# Nanobody variants against a bacterial HicA family toxin

The target is a bacterial addiction module toxin of the HicA family.

Target sequence: MPKIPGVNPEQAVKALEKVGFRMIRQGKHIIMSDGIIRLTLPRHNPINAFTRGAIARDAGLSPEEFKKLL

Starting nanobody, numbered sequentially along the chain: EVQLVESGGRLVRTGGSLRLSCAASGRTLNDYRIGWFRQAPGKEREVVAAIQFSNGLTWHADFVKGRFTISRDNAKNTVYLQMNSLKPEDTAVYYCAARRLYPSDPDPPLYWGQGTQVTVSS

In silico complex, binder last:
């Protein structure tokens, strides 16, 4: 997967909210859902490139689509 | 707005295969994420698989990985669920649902089909 620039959890949450995800739980991890699927995001900052790529894929977004939302 | 109609559910034997279809009308699915859900008697509705229609990227629940595959046909405005190696515990009413990818509403609705019954006999 192409590398996405450094991202903190708040930036990732805001990006995913643009495509219909909402935070449904905070704890050890951040849990978001769009009513169909659920995503788990780390709370630590920054989110590494591998983890950012996995988040985009699980959200049904290409790396380019996710980058546009940041 | 978008209307969804599921088809293809029927009685099959354990180990069998079945393909479900979810045909959409009223709107192209290009701006939607589509999911297949199922609900067995006495259980909560659960997501099985999802697809982003425009880019074809998919997600599958762990309990169906390797057995079920979601796919789409842009020309037919249709999403499919290919179900292989069926087990009695896969018996359920299967529903497709869609939601807009870029909602203007902070709590956008899911649009549901009527459901199609899948029964897996031993």
């Amino acid at each position: 997967m192409p590398k996405i620039p450094g991202v903190n959890p708040e930036q990732a949450v805001k990006a995913l909210e643009k495509v219909g995800f909402r935070m449904i739980r905070q704890g050890k991890h951040i849990i978001m859902s769009d009513g169909i699927i659920r995503l788990t995001l780390p709370r630590h900052n920054p989110i590494n490139a591998f983890t950012r790529g996995a988040i985009a894929r699980d959200a049904g977004l290409s790396p380019e689509e996710f980058k546009k939302l940041l | 707005e978008v209307q969804l109609v599921e088809s293809g559910g029927r009685l099959v034997r354990t180990g069998g295969s079945l393909r479900l279809s979810c045909a959409a009308s009223g709107r192209t699915l290009n701006d939607y994420r589509i999911g297949w859900f199922r609900q067995a008697p006495g259980k909560e509705r659960e997501v099985v698989a999802a697809i982003q229609f425009s880019n074809g990227l998919t997600w599958h629940a762990d309990f169906v990985k390797g057995r079920f595959t979601i796919s789409r046909d842009n020309a037919k405005n249709t999403v499919y669920l290919q179900m292989n190696s069926l087990k009695p515990e896969d018996t359920a009413v299967y529903y497709c649902a869609a939601r807009r990818l870029y909602p203007s509403d902070p709590d956008p609705p899911l649009y549901w089909g009527q459901g199609t019954q899948v029964t897996v006999s031993s």

Every structure described here, like every gain, loss or lack of change in binding, is computed rather than measured.

## Round 1: R99T+P103G

Both mutations lie in the binder's CDR3. Arg99 hydrogen-bonds to the backbone of target Asp34 and packs against that residue and Ile36, while Pro103 rests on target Gly20. According to the prediction, the variant binds far worse than the parent sequence, the best design so far, and is dropped. It cannot be placed reliably on the target. Lost arginine reach or a floppier loop could be responsible.

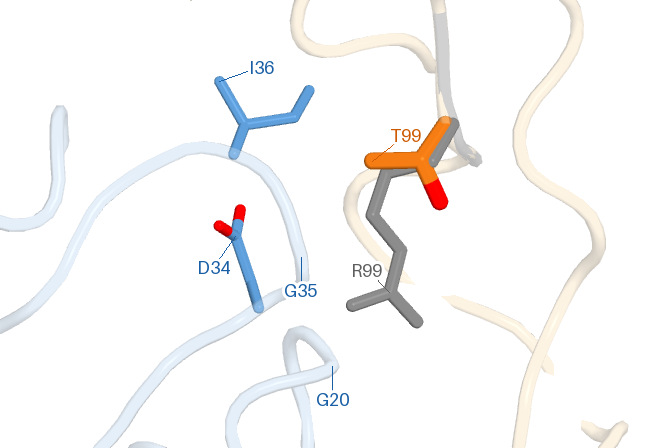
R99T near target Asp34 and Ile36, with the old side chain gray, the new one orange and target residues blue. Dashes in these pictures mark polar contacts in a single prediction; the discussion ignores those that don't recur across predictions.

## Round 2: Y102Q+P103L

In CDR3, Tyr102 contacts target Val19 and Pro103 contacts target Gly20. Predicted affinity is essentially unaltered, and the parent sequence stays. Gln102 only grazes target Lys18 and Val19, while Leu103 meets target Glu65 and Leu69. Binder Leu101 and Pro106 gain contacts as Arg33, Val47 and Asn55 lose some, so the changes may offset each other.

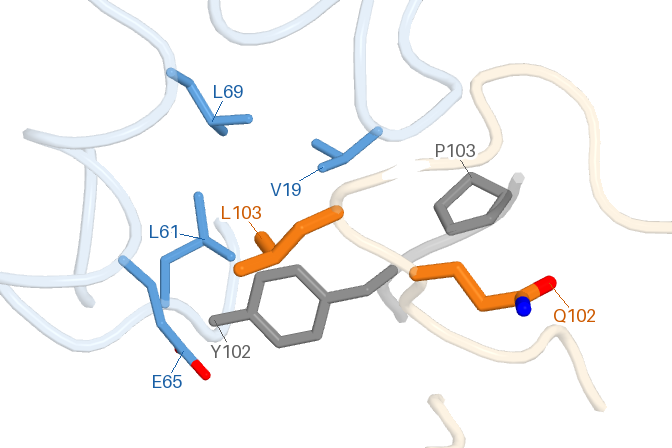
Y102Q+P103L with target Val19, Leu61, Glu65 and Leu69.

## Round 3: N55S+L110V

Asn55 in CDR2 hydrogen-bonds to target Glu65 and the Gly60 backbone, and Leu110 in CDR3 lies against target Ile36. Engagement with the target is expected to fade, and neither mutation is kept. The binding geometry is uncertain, but both replacements are shorter and may fall short of their partners.

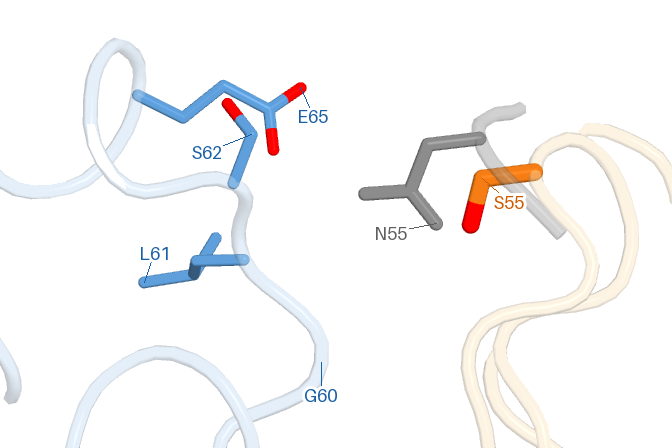
N55S beside target Gly60 and Glu65.

## Round 4: R33N+A50I

Arg33 in CDR1 forms a salt bridge with target Asp34, hydrogen-bonds to the Ala59 backbone and contacts Phe21 and Ile36. Ala50 in CDR2 skims target Ile36 and Ile37. The pair greatly weakens predicted affinity and is discarded. No dependable complex emerges. Asparagine cannot supply the salt bridge, and isoleucine may add crowding.

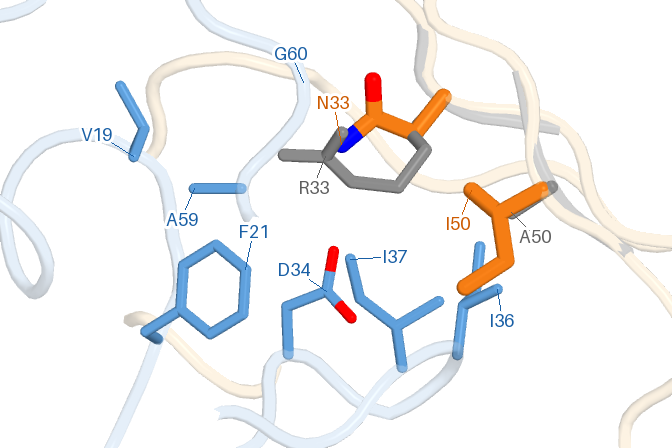
R33N+A50I with target Phe21, Asp34, Ile36 and Ile37.

## Round 5: L57T+R99Q

The mutations replace CDR2 Leu57, which lies on target Gly60 and Leu61, and Arg99, the partner of target Asp34 and Ile36. The computed outcome for binding is a steep decline, so the parent sequence stands. The new contacts are unresolved. A second setback involving Arg99 points toward that residue, although a more polar position 57 could contribute.

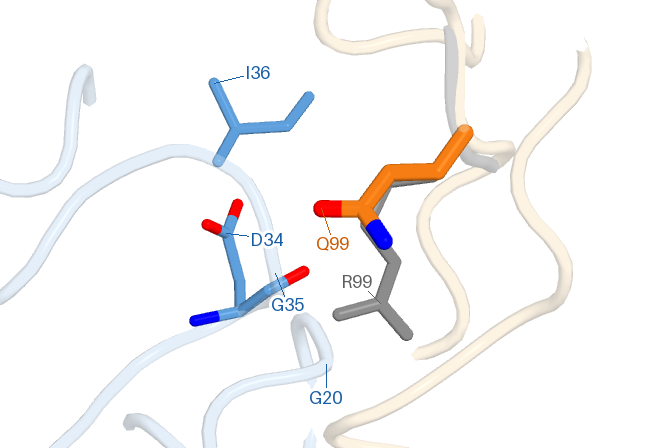
R99Q near target Gly20, Asp34 and Ile36.

## Round 6: L57V

Binder Leu57, on target Gly60 and Leu61, now changes alone. The predicted binding outlook is neutral, and the mutation is not retained. Val57 keeps target Gly60 and exchanges Leu61 for target Arg57, suggesting that a smaller aliphatic side chain covers this surface about as well.

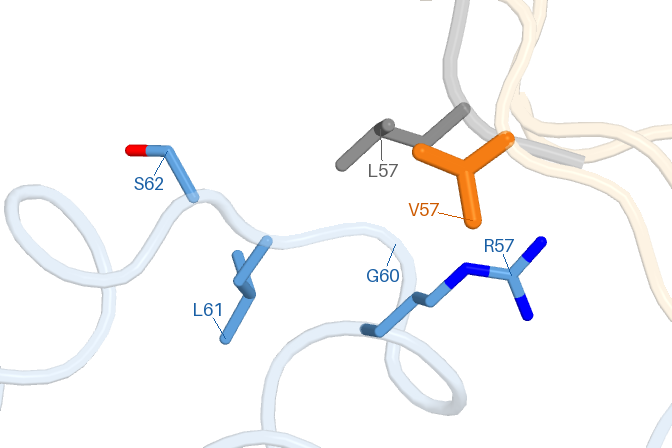
L57V with target Arg57, Gly60 and Leu61.

## Round 7: L101V+D107N

In CDR3, Leu101 brushes target Lys18, Val19 and Gly20, and Asp107 just reaches target Arg22. According to the prediction, the variant binds much like the parent sequence, which remains in place. Val101 settles against target Val19, while Asn107 stays marginal. Both positions appear peripheral enough to tolerate conservative changes.

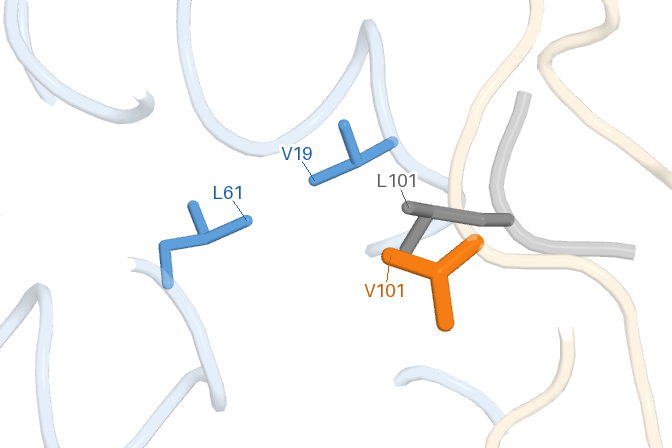
L101V beside target Val19 and Leu61.

## Round 8: N55D

Binder Asn55 hydrogen-bonds to target Glu65 and the Gly60 backbone. Predicted affinity for N55D is compromised, and the mutation is set aside. Although the variant has no trustworthy placement, chemistry suggests a reason: aspartate lacks the amide's hydrogen-bond donor and would bring a negative charge near target Glu65.

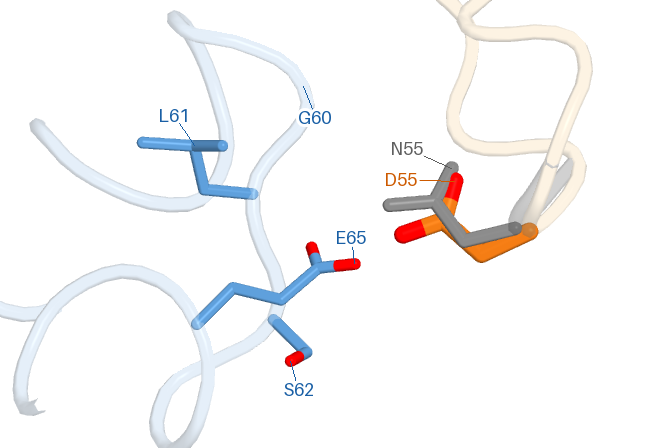
N55D near target Gly60, Ser62 and Glu65.

## Round 9: I34Y+Q52Y

Ile34 in CDR1 makes glancing contact with target Ile36, and Gln52 in CDR2 rests on target Gly60. Modelled engagement with the target weakens, so neither tyrosine is kept. The variant's contacts cannot be assigned. Either ring may be too bulky for its site.

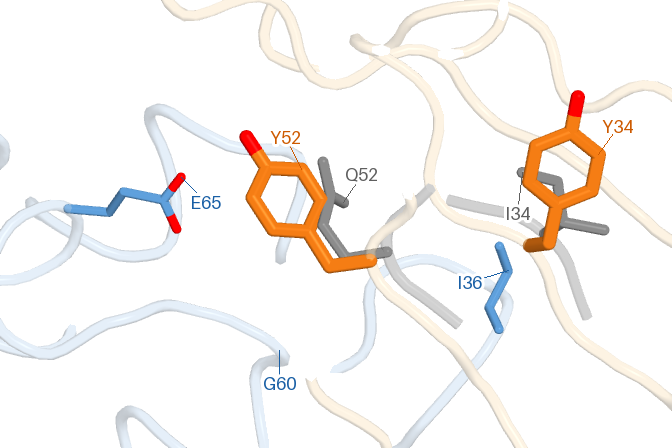
I34Y+Q52Y with target Ile36, Gly60 and Glu65.

## Round 10: Q52L+R99N

Binder Gln52 contacts target Gly60, and binder Arg99 holds target Asp34 and Ile36. This pair lowers predicted affinity and is dropped. The bound arrangement is unclear. The result again fits a need for a long cationic residue at position 99, but the loss of polarity at position 52 may also matter.

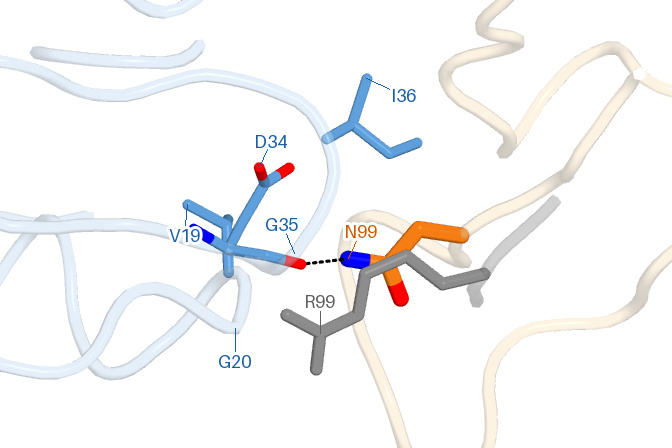
R99N near target Gly20, Asp34 and Ile36.

## Round 11: R33H+G35F

Two CDR1 residues change: Arg33, salt-bridged to target Asp34, and Gly35, which scarcely reaches target Ile36. The computed outcome for binding is a large decline, leaving the parent sequence in place. No reliable geometry results. Histidine is shorter than arginine and mostly uncharged, and a phenyl ring may not fit where glycine sits.

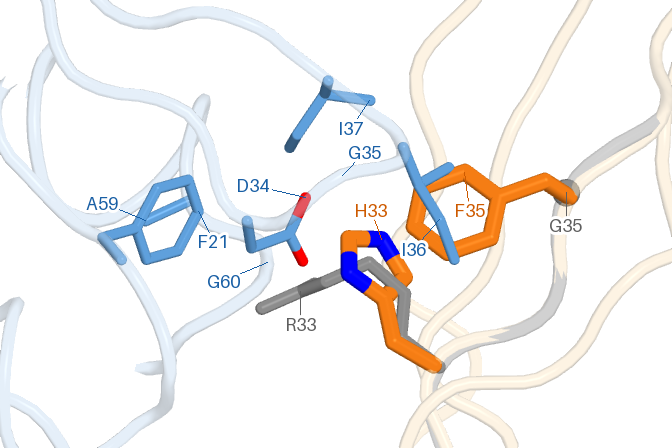
R33H+G35F with target Phe21, Asp34 and Ile36.

## Round 12: R33G+I34V

Binder Arg33 pairs with target Asp34, while binder Ile34 lightly touches target Ile36. The predicted binding outlook is negative, and the pair is discarded. Loss of the salt bridge is a plausible cause. Without a settled structure, contacts cannot explain why the decline is smaller than in rounds 4 and 11.

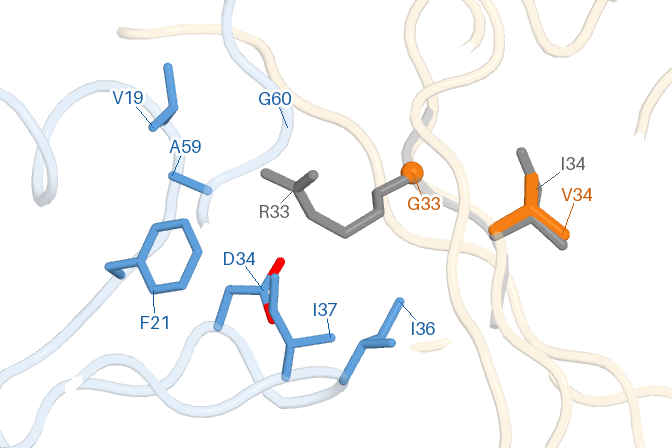
R33G+I34V with target Asp34, Ile36 and Ala59.

## Round 13: L57I+L101V

Binder Leu57 lies on target Gly60 and Leu61, and binder Leu101 skirts target Lys18, Val19 and Gly20. According to the prediction, the variant binds better, and it becomes the parent sequence. Ile57 keeps both contacts and adds target Ser62, while Val101 packs against target Val19. Closer nonpolar fit probably helps. The neutral result with L101V in round 7 hints at a role for Ile57, but neither mutation is tested alone.

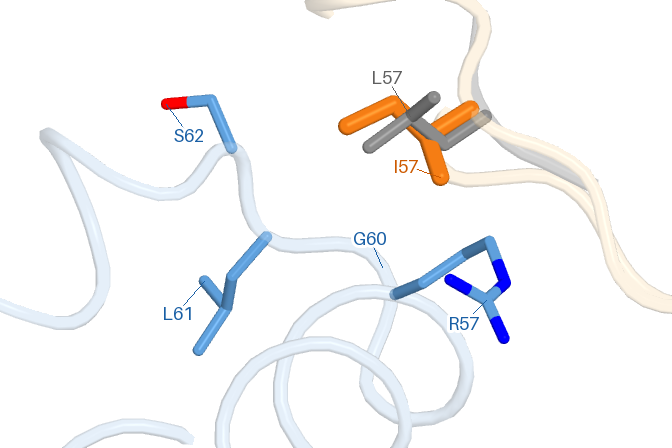
L57I with target Gly60, Leu61 and Ser62.

## Round 14: R33N

Binder Arg33 still engages target Phe21, Asp34, Ile36 and the Ala59 backbone. Predicted affinity for R33N is severely compromised, so arginine stays. The variant finds no convincing position on the target. This mutation is thus damaging even without A50I, probably because a short neutral amide cannot replace the salt bridge.

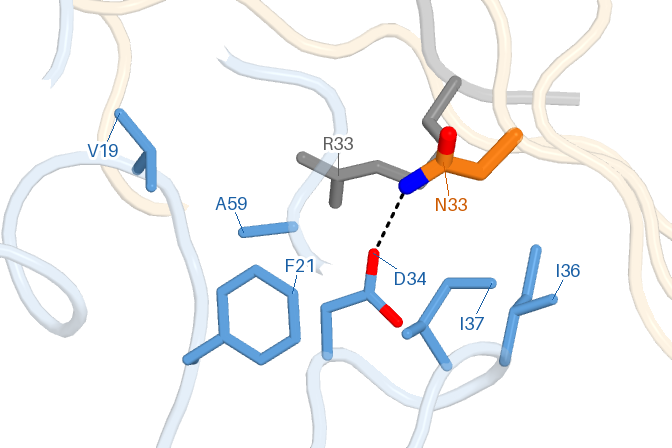
R33N near target Phe21, Asp34, Ile36 and Ala59.

## Round 15: R33K+V101I

Binder Arg33 bridges to target Asp34, and binder Val101 sits against target Val19. Engagement is predicted to strengthen, and both mutations enter the parent sequence. Lys33 gives up target Phe21 but preserves the salt bridge, the Ala59 hydrogen bond and the Ile36 contact. Ile101 only grazes target Val19, while binder Arg99 and Asp107 gain packing on target Ile36 and Arg22, respectively. The retained charge may let CDR3 settle more favorably, though neither mutation can be credited separately.

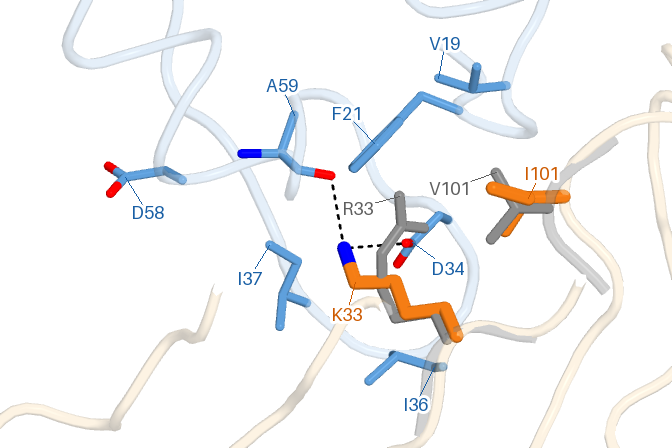
R33K+V101I with target Val19, Asp34, Ile36 and Ala59.

## Round 16: Q52R

Gln52 in CDR2 rests on target Gly60. Q52R improves predicted affinity and is carried forward. Arg52 keeps that contact, hydrogen-bonds to the Gly60 backbone and forms a salt bridge with target Glu65. Binder Tyr102 gains a hydrogen bond to the same glutamate and packing on target Val19. These additions apparently outweigh the losses: binder Asn55 releases Glu65, and binder Lys33 loses its Ala59 bond and Asp34 packing, though not its salt bridge.

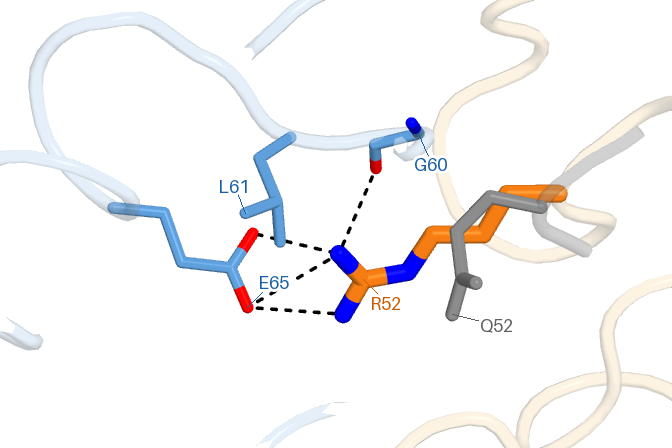
Q52R with target Gly60, Leu61 and Glu65.

## Round 17: K33N

The mutation replaces binder Lys33, which pairs with target Asp34 and lies against Ile36. The computed outcome for binding is a sharp decline, and lysine is retained. New contacts cannot be established, but the added CDR2 interactions evidently do not make up for removing this cationic side chain.

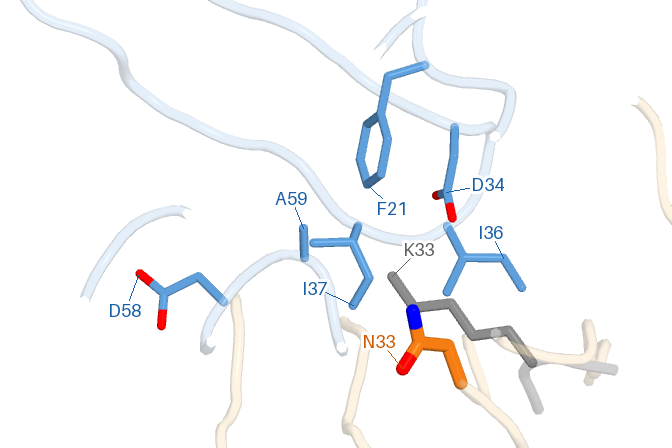
K33N near target Asp34 and Ile36.

## Round 18: P106E

Pro106 in CDR3 hydrogen-bonds through its backbone to target Arg22. The predicted binding outlook is neutral, and the parent sequence is unchanged. Glu106 makes no persistent target contact, and binder Tyr102 loses packing on target Glu65. These contacts seem to contribute little, and a nearby arginine does not guarantee a salt bridge.

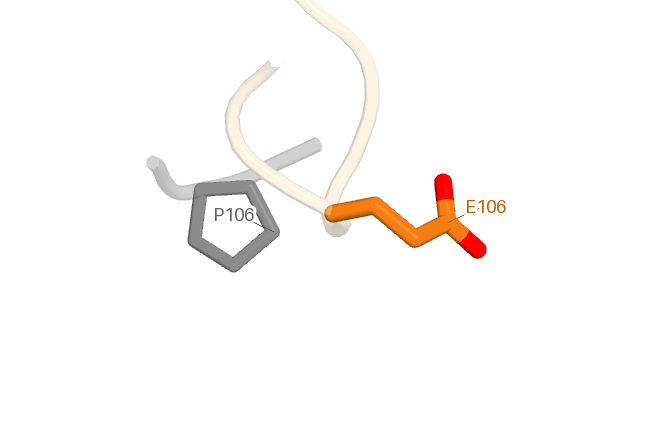
P106E, with no target residue close enough to be drawn.

## The final design and what the predictions favor

The best design comes from round 16, carries R33K+Q52R+L57I+L101I and is predicted to bind far better than the start, with a confidently modelled interface.

Final sequence: EVQLVESGGRLVRTGGSLRLSCAASGRTLNDYKIGWFRQAPGKEREVVAAIRFSNGITWHADFVKGRFTISRDNAKNTVYLQMNSLKPEDTAVYYCAARRIYPSDPDPPLYWGQGTQVTVSS

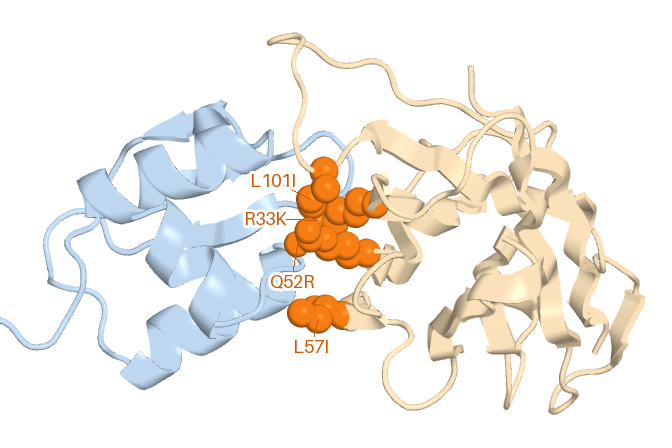
The final complex, with the target pale blue, the binder pale orange and side chains that differ from the start as orange spheres.

The predictions favor long cationic side chains facing the target's acidic residues: binder Lys33, or arginine, at Asp34, and binder Arg52 at Glu65. They also favor keeping binder Arg99, which in the final model hydrogen-bonds to the target backbone at Val19, Gly20 and Asp34, although it is never mutated alone. Near target Gly60, binder position 55 prefers asparagine's neutral donor, and position 57 suits an aliphatic residue, isoleucine in the best design.

Nonpolar packing completes the modelled interface. Framework Phe37 and Val47 join CDR3 Leu110 around target Ile36, binder Trp59 covers target Ile37, and binder Ile101, Tyr102 and Pro103 gather on target Val19. CDR3 positions 101 to 103, 106 and 107 tolerate some variation. The predictions disfavor removing the positive charge at binder position 33 or placing aspartate at 55. On the evidence of paired mutations only, they also disfavor shortening Arg99 and adding bulk at binder positions 34, 35 and 50.